# A nanobody against a protein tyrosine phosphatase, replacement by replacement

The nanobody covered a patch of a protein tyrosine phosphatase formed by a short helix, a strand and nearby loops, including the N-terminal stretch. All structures and binding effects described here were computed, not measured.

Target: MSLDRIDIEGTFNFRDIGGSPPSAGDTTVGYGKVFRSDGIAQLTDRSRADIRALGIRTVVDLRDVGERSKLPDALDGLDVEHIELPIFDDHFFPAKQLSREEMKKAAEATGVDLSDRSLSKIYDLMINHFGSRLAKAVDVAAQSCEGGVVFHCSAGKDRTGVVAAFIQTLLGVGRHEILEEYAITSQHLSEGFLENIVRNFADAGISGNLAETATAAPPELMAKILDSIEGKHGENGVEADLLEHGMDPESPEKLRRQLLAPVNREESVQG

Starting nanobody: EVQLVESGGGVVQPGGSLRLSCVASRIDFRRRYLAWYRQTPGNQRDWLATIKPDGNQNYADSVKGRFTVSRDNAKNTVYLQMNSLRPEDTALYYCRDLNRNYWGQGTLVTVSS

Co-folded model of the target and the binder:
């Protein structure tokens, strides 16, 4: 049973990525540094207070301008830094499902084929066309994790999941643990997320066919992406790929320094 | 069924100390954010302190330096050591599992002037 979710009112996929051990040792990924979430447009006064209680100082919104304008983050009165860092180009996710002709025009304008909206194709676009934005997200994590940082997109699944997987890779987390952490999202989104989208975003035209894509986090997909990057760069391929895409060379060391903690081997401390 | 059971409340004079305990059952305690809150009549519950699974802590400004949160994972217990107590610390004190939003029923602390 996954117990990683933090029950923040108005979210479905809020969690800490801490607790995973690196493959080589006596360390673990520290808690309270890097969090991930679905959209936070529905935060309540209680959930904003809970975000403060978690010690989070920075919120990174990975959504495009269209998504942000429609569903702004509900951070009123919360003393956090809000960083807008879109992974895709502006208006990449339109409010309504595009017609075939609209998709064709968008492909001509961007040079990116939008007619294939399969989950595998979206991930290929992220790593092959938007690698510099993924690298920037990792840099922001390195800059902000001391004070606690949360990354989110709309479902907290794809853009957020890739960023989380890259951070975990730089921390030396084993492949098995990375895939397990990624796949937790399917369970978190299986109850209530789609109903909430339909209830609150009926005008967006979300259909049942898109619902499975909206919630699926198949570990095979993340494995394929990581294998593809390693096939290009060999061992340590994610770090090499991020450096090629402009990651600050200091970011991996800063992440390791800030997030790696000794494994606590003592069972009892105060009694 | 999940239970969080607070204890250790009581009456204490200003400047005194108390240690509250919260014993959790049927949760994966080692992976939980545990927190303490307090409530005075007619007011919302105020956050006081959080302890993370790895033992890192954060505190509300109103109690920093006077209160210390700790955990004993072997006993599934979270503690709140309260020192230099003041009459305004009089409240019902709750522990909470932040991951699942489970609450205890509270323990009363009275600081008599």
């Amino acid at each position: 049973m996954s117990l990683d979710r933090i029950d923040i009112e108005g979210t479905f996929n809020f969690r800490d990525i801490g607790g995973s051990p690196p493959s080589a040792g006596d360390t673990t990924v520290g808690y309270g540094k890097v969090f991930r979430s679905d959209g936070i447009a529905q935060l309540t006064d209680r959930s904003r207070a809970d975000i403060r209680a978690l010690g989070i100082r920075t919120v990174v919104d990975l959504r495009d301008v269209g998504e942000r304008s429609k569903l702004p983050d509900a951070l009123d009165g919360l003393d956090v830094e809000h960083i807008e860092l879109p992974i895709f180009d502006d208006h990449f996710f339109p409010a309504k499902q595009l017609s075939r002709e609209e998709m064709k025009k968008a492909a001509e304008a961007t040079g990116v084929d939008l007619s294939d909206r399969s989950l595998s194709k979206i991930y290929d676009l992220m790593i092959n066309h938007f690698g510099s934005r993924l690298a920037k997200a990792v840099d922001v994590a390195a800059q902000s994790c001391e004070g606690g940082v949360v990354f989110h997109c709309s479902a907290g699944k794809d853009r957020t999941g890739v960023v989380a997987a890259f951070i975990q890779t730089l921390l030396g987390v084993g492949r098995h643990e990375i895939l397990e952490e990624y796949a937790i999202t399917s369970q978190h989104l299986s109850e209530g997320f789609l109903e909430n989208i339909v209830r609150n975003f009926a005008d967006a035209g979300i259909s049942g066919n898109l619902a499975e894509t909206a919630t699926a986090a198949p570990p095979e997909l993340m494995a394929k992406i990581l294998d593809s990057i390693e096939g290009k760069h060999g061992e340590n391929g994610v770090e090499a790929d991020l450096l090629e895409h402009g990651m600050d060379p200091e970011s991996p060391e800063k992440l390791r320094r800030q997030l790696l903690a000794p494994v606590n081997r003592e069972e009892s401390v105060q009694g | 069924e999940v239970q969080l059971v607070e204890s250790g409340g009581g009456v204490v004079q200003p400047g005194g100390s108390l240690r509250l305990s919260c014993v959790a059952s049927r949760i994966d305690f080692r992976r939980r954010y545990l927190a303490w809150y307090r409530q005075t009549p007619g007011n919302q519950r105020d956050w006081l302190a959080t302890i993370k699974p790895d033992g890192n802590q954060n505190y509300a400004d109103s109690v920093k330096g006077r209160f210390t949160v700790s955990r004993d994972n072997a006993k599934n217990t979270v503690y709140l050591q309260m020192n230099s107590l003041r009459p305004e610390d009089t409240a019902l004190y709750y522990c909470r599992d932040l991951n699942r939003n489970y609450w205890g029923q509270g323990t009363l602390v009275t600081v008599s002037s």

Residues are numbered sequentially along each chain, not by an antibody scheme. Initially, binder Y33 in CDR1 lay against target I6, F35 and L54. CDR2 met target Y31, G32 and A53, while CDR3 reached target D7 and D50. Each mutant was made from the best design so far, called the parent.

## 1. Y33H/T50S

In the Y33H/T50S mutant, predicted binding was weaker than in the parent. Histidine touched target G32 and L54 but lost tyrosine's contacts with I6 and F35 and its hydrogen bonds to D16 and the G32 backbone. In CDR2, serine kept threonine's bond to the target A53 backbone. The nanobody shifted, perhaps because the smaller, polar ring filled a largely hydrophobic site poorly.

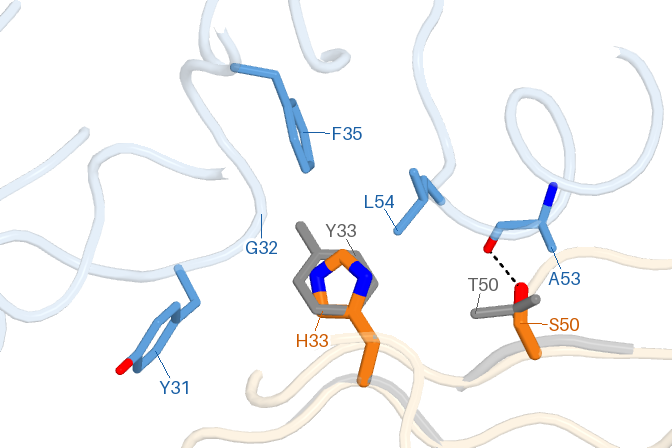
Y33H/T50S near target G32, F35, A53 and L54, with the old binder laid onto the new pose (old side chains gray, new ones orange, target residues blue). In every panel, a dashed line is a polar contact in that particular model; the text counts only contacts that most of the models share.

## 2. Y33F/G55S

Introducing Y33F/G55S gave tighter predicted binding. Phenylalanine gave up tyrosine's hydrogen bonds but still lay against target F35 and L54, suggesting that the ring mattered more than the hydroxyl. CDR2 position 55 made no lasting contact before or after. Elsewhere, binder R100 gained a salt bridge with target D7. Both replacements were carried forward, their separate contributions unknown.

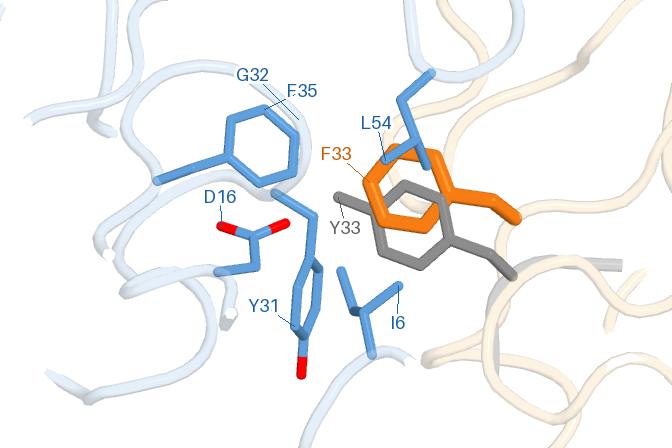
Y33F among target I6, D16, G32, F35 and L54.

## 3. S55R/R100N

With S55R/R100N in place, modelled binding was weaker than for the parent. The new arginine reached the backbone of target E266. In CDR3, however, asparagine only grazed target S2 and R5, losing the D7 salt bridge and a hydrogen bond to the R5 backbone. The nanobody also moved. Removing a positive charge beside this acidic stretch may have contributed.

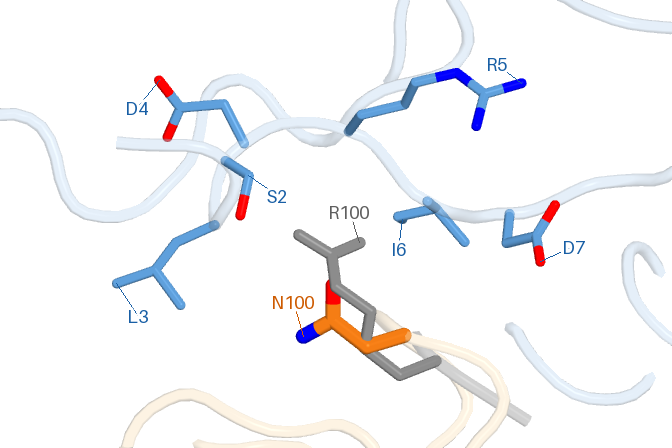
R100N beside target residues S2 through D7.

## 4. L98P

L98P was predicted to weaken binding greatly. This CDR3 leucine had rested against target A53 and L54, which proline scarcely reached. The nanobody shifted, and its F33 lost contact with target F35. Proline is short, restricts the backbone and lacks an amide hydrogen, so it probably both reduced hydrophobic contact and disturbed the loop.

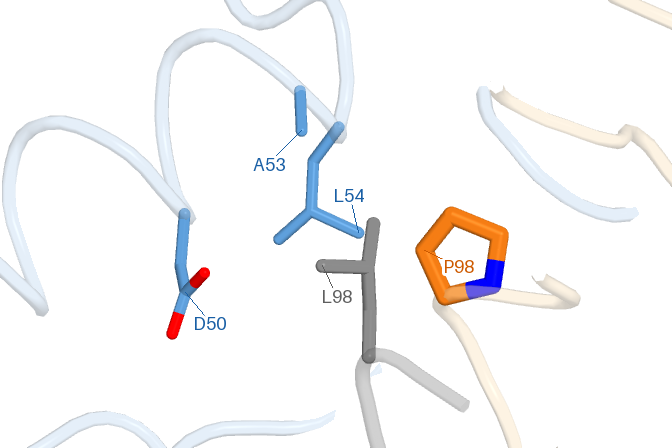
L98P near target D50, A53 and L54.

## 5. N58V/L98M

In the N58V/L98M mutant, the computed association was stronger than in the parent. In CDR2, valine exchanged asparagine's hydrogen bond to the target R52 backbone for contact with target G55. Methionine kept leucine's contacts and added target D50, although binder R100 lost its bonds to target R5 and D7. Better nonpolar coverage of the helix end may explain the gain. This pair joined the parent.

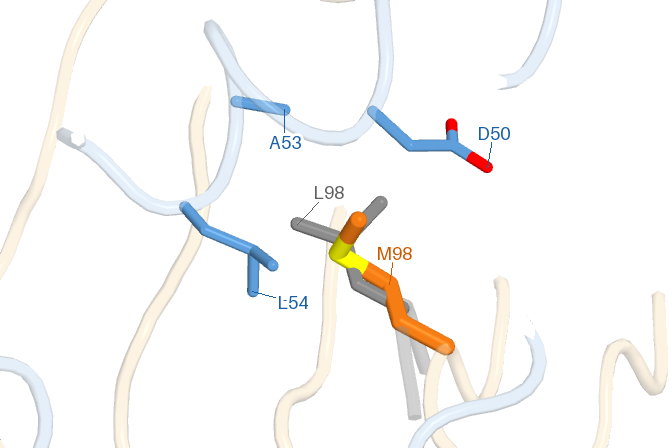
L98M against target D50, A53 and L54.

## 6. F33M/V58Y

Introducing F33M/V58Y gave far looser predicted binding. In the parent, F33 touched target I6, D16, F35 and L54, and V58 touched target G55. The mutant could not be placed reliably, so its contacts were unknown. Losing the flat ring or crowding position 58 could each have been responsible.

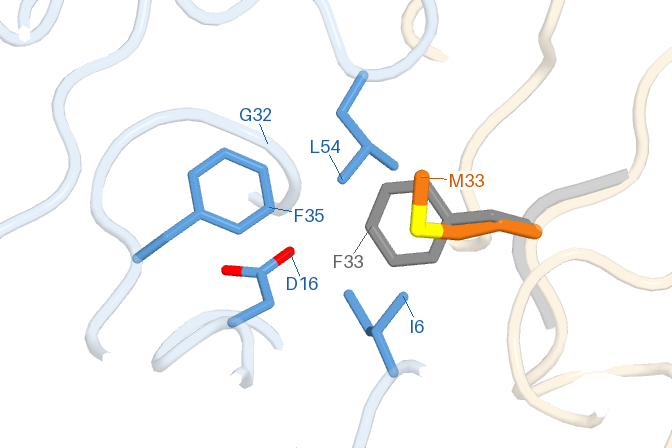
F33M near target I6, D16, F35 and L54, with the mutant laid onto the earlier design's pose.

## 7. R32L/R100K

With R32L/R100K in place, predicted binding was about the same as for the parent, which was retained. Both arginines, in CDR1 and CDR3, had formed salt bridges with target D4. Leucine made no stable contact, and lysine only brushed target D7. Those bridges seemed dispensable, perhaps because water competes well for exposed charges.

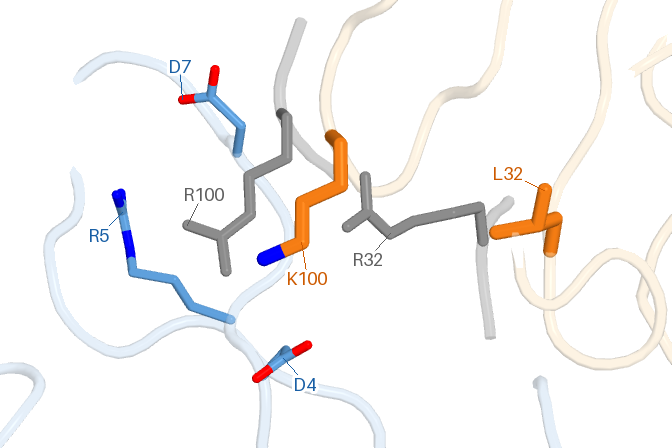
R32L/R100K near target D4, R5 and D7.

## 8. R31W/P53V

R31W/P53V was predicted to weaken binding severely. R31 in CDR1 had hydrogen-bonded to the target M1 backbone, and P53 in CDR2 had rested against target Y31. No dependable arrangement emerged for the mutant. Tryptophan's bulk or the loss of proline's rigidity might have been the cause.

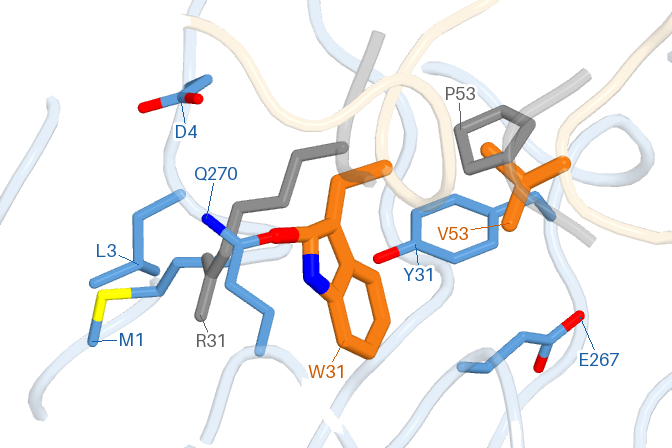
R31W/P53V with target M1, D4 and Y31.

## 9. R30K/N56S

In the R30K/N56S mutant, modelled binding was about as strong as in the parent, which stayed. R30 in CDR1 had only skimmed target R265, and N56 in CDR2 had no persistent contact. Neither new side chain engaged the target, so there was probably little to lose or gain.

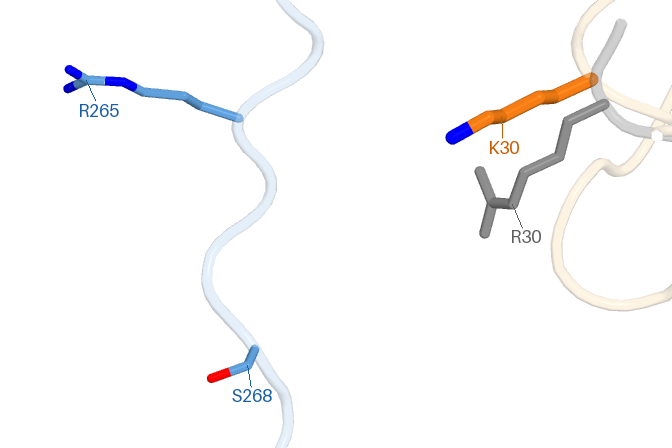
R30K near target R265 and S268.

## 10. T50E/N99H

Introducing T50E/N99H gave much looser predicted binding. T50 had hydrogen-bonded to the target A53 backbone, while N99 in CDR3 had paired backbone to backbone with target D7. The mutant's placement was too uncertain to interpret. A long, negative glutamate plausibly suited a backbone carbonyl poorly, but histidine could also have been at fault.

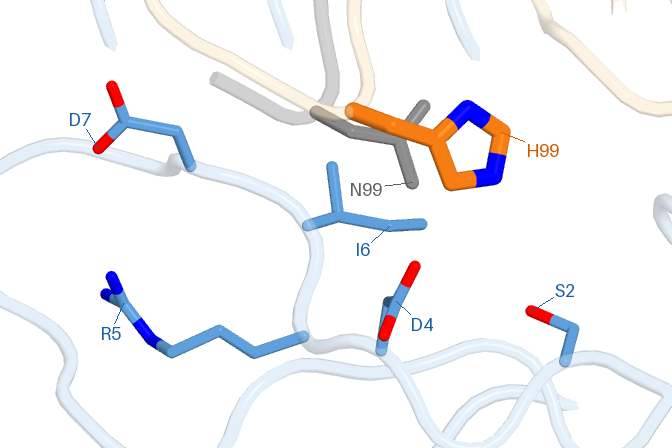
N99H beside target residues D4 through D7.

## 11. Q57T

With Q57T in place, computed binding was essentially unchanged, and the parent was kept. The shorter threonine lost this CDR2 glutamine's hydrogen bond to target Q270. That bond, near the target's C-terminus, apparently contributed little.

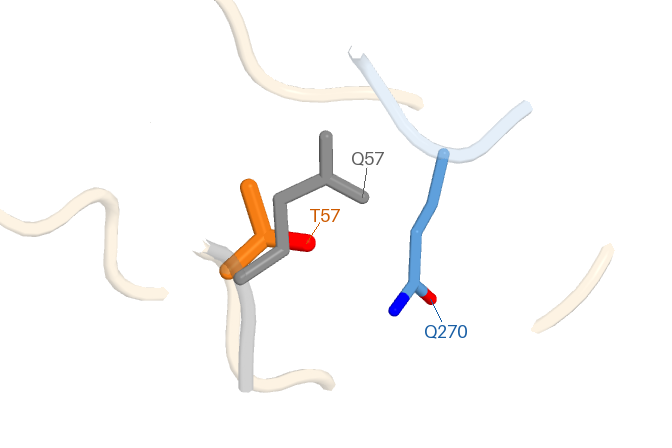
Q57T near target Q270.

## 12. V58I/N99G

V58I/N99G was predicted to weaken binding greatly. Isoleucine kept the contact with target G55 and added L54, and glycine preserved the backbone bond to target D7, but the nanobody shifted. The contacts did not explain the loss. Glycine may have loosened CDR3, or isoleucine may have been too large.

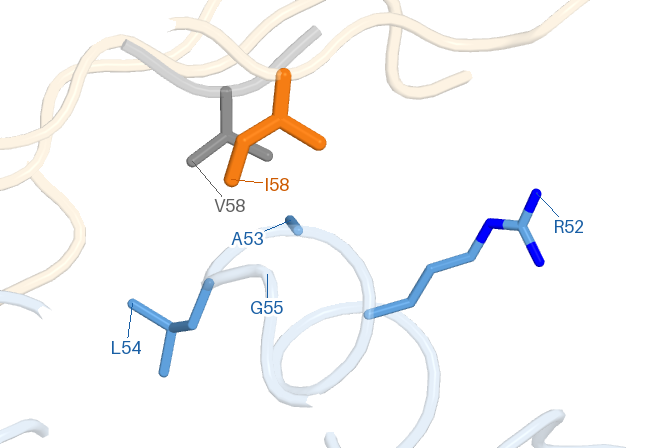
V58I near target R52, A53, L54 and G55.

## 13. R31L/R96K

In the R31L/R96K mutant, predicted binding was far weaker than in the parent. Leucine traded the bond to the target M1 backbone for contact with target Y31, and the nanobody moved. In CDR3, R96 had formed a salt bridge with target D50 despite the nearby positive charge of target R46, whereas lysine hardly reached D50. Arginine's longer reach and forked tip may have mattered, though this pair could not establish that.

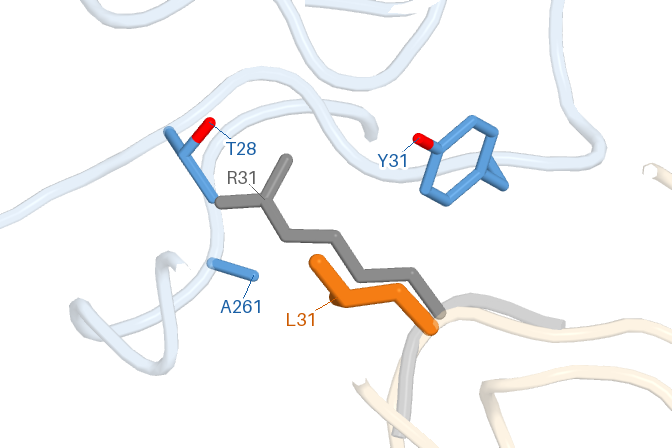
R31L near target T28, Y31 and A261, with the old binder laid onto the new pose.

## 14. F33I/N99V

Introducing F33I/N99V gave looser predicted binding. Isoleucine touched only target G32, abandoning I6, D16, F35 and L54. Valine lost the backbone bond to target D7 and met target Y31 as the nanobody repositioned. Hydrophobicity alone seemed insufficient at position 33, although the second replacement clouded that inference.

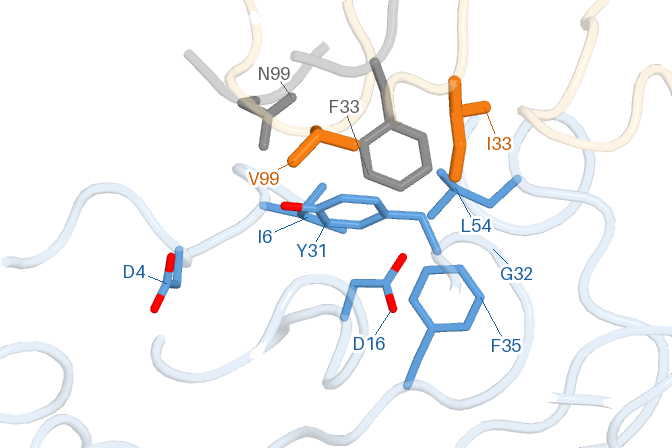
F33I/N99V with target I6, Y31, G32, F35 and L54.

## 15. K52M

With K52M in place, predicted binding was far stronger than for the parent. This CDR2 lysine had hydrogen-bonded to the target G32 backbone, whereas methionine nestled against target Y31, G32 and L54. As the nanobody resettled, its F33 gained contact with target Y31, and its N56 bonded to that residue's backbone. Binder M98 also paired backbone to backbone with target D7. Methionine probably offered similar reach without the cost of burying a charge. The replacement was carried forward.

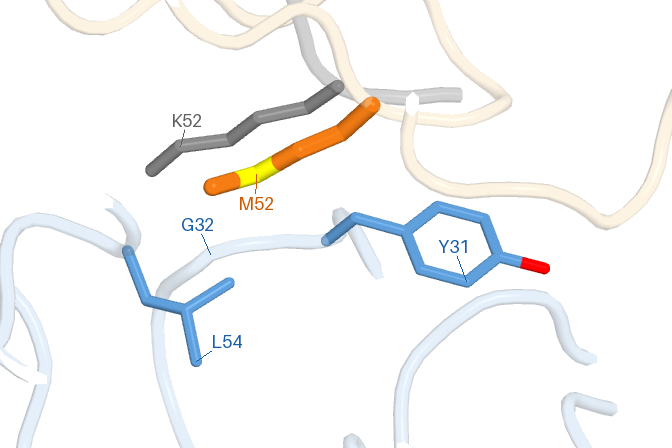
K52M against target Y31, G32 and L54.

## 16. T50V/N99D

T50V/N99D was predicted to weaken binding sharply, so the parent stood. Valine, lacking threonine's hydroxyl, touched target A53 but lost the hydrogen bond to its backbone. Aspartate kept the backbone pairing with target D7 but lost asparagine's bond to the R5 backbone. It also brought negative charge near target D4 and D7. Either replacement could have been costly.

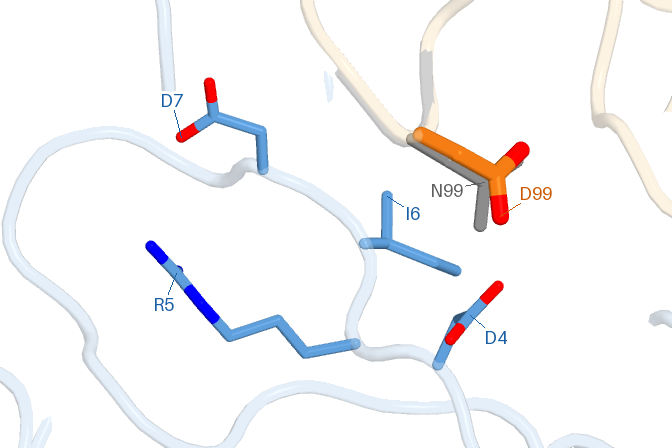
N99D beside target D4, R5, I6 and D7.

## What this target wants from a binder

The best design was mutant 15, carrying Y33F/K52M/G55S/N58V/L98M. Its interface was modelled with confidence, and its predicted binding was far stronger than that of the starting nanobody.

Final nanobody: EVQLVESGGGVVQPGGSLRLSCVASRIDFRRRFLAWYRQTPGNQRDWLATIMPDSNQVYADSVKGRFTVSRDNAKNTVYLQMNSLRPEDTALYYCRDMNRNYWGQGTLVTVSS

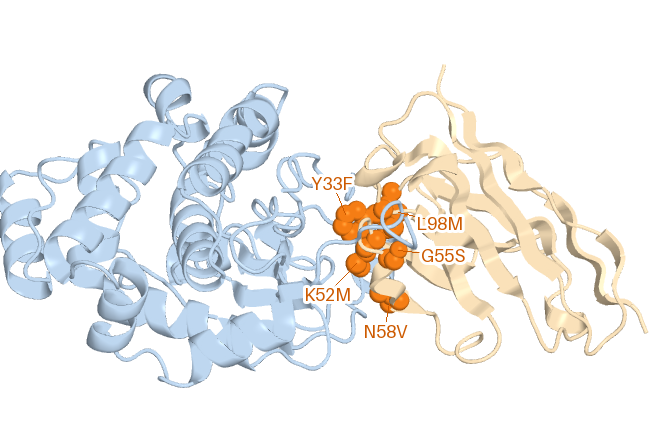
The final complex, with the target pale blue, the binder pale orange and side chains differing from the start as orange spheres.

The predictions favor nonpolar coverage around target Y31 and L54. The clearest evidence was for methionine over lysine at binder position 52. They also favor phenylalanine at 33, valine at 58 and a long hydrophobic side chain such as methionine at 98, although these arrived in paired replacements.

Around that core, they favor keeping binder T50 for its hydrogen bond to target A53, R96 for its salt bridge with target D50, and N99 beside target R5 and D7. Binder R31 and P53 also seem worth preserving. Every mutant altering these five positions fared worse, but always with two replacements at once. Binder positions 30, 32, 56 and 57 tolerated the replacements tried before K52M, as did lysine at 100.

The predictions argue most directly against proline at 98. More tentatively, they discourage small polar or nonaromatic side chains at 33, anything larger than valine at 58, and negative charge at 50 or 99.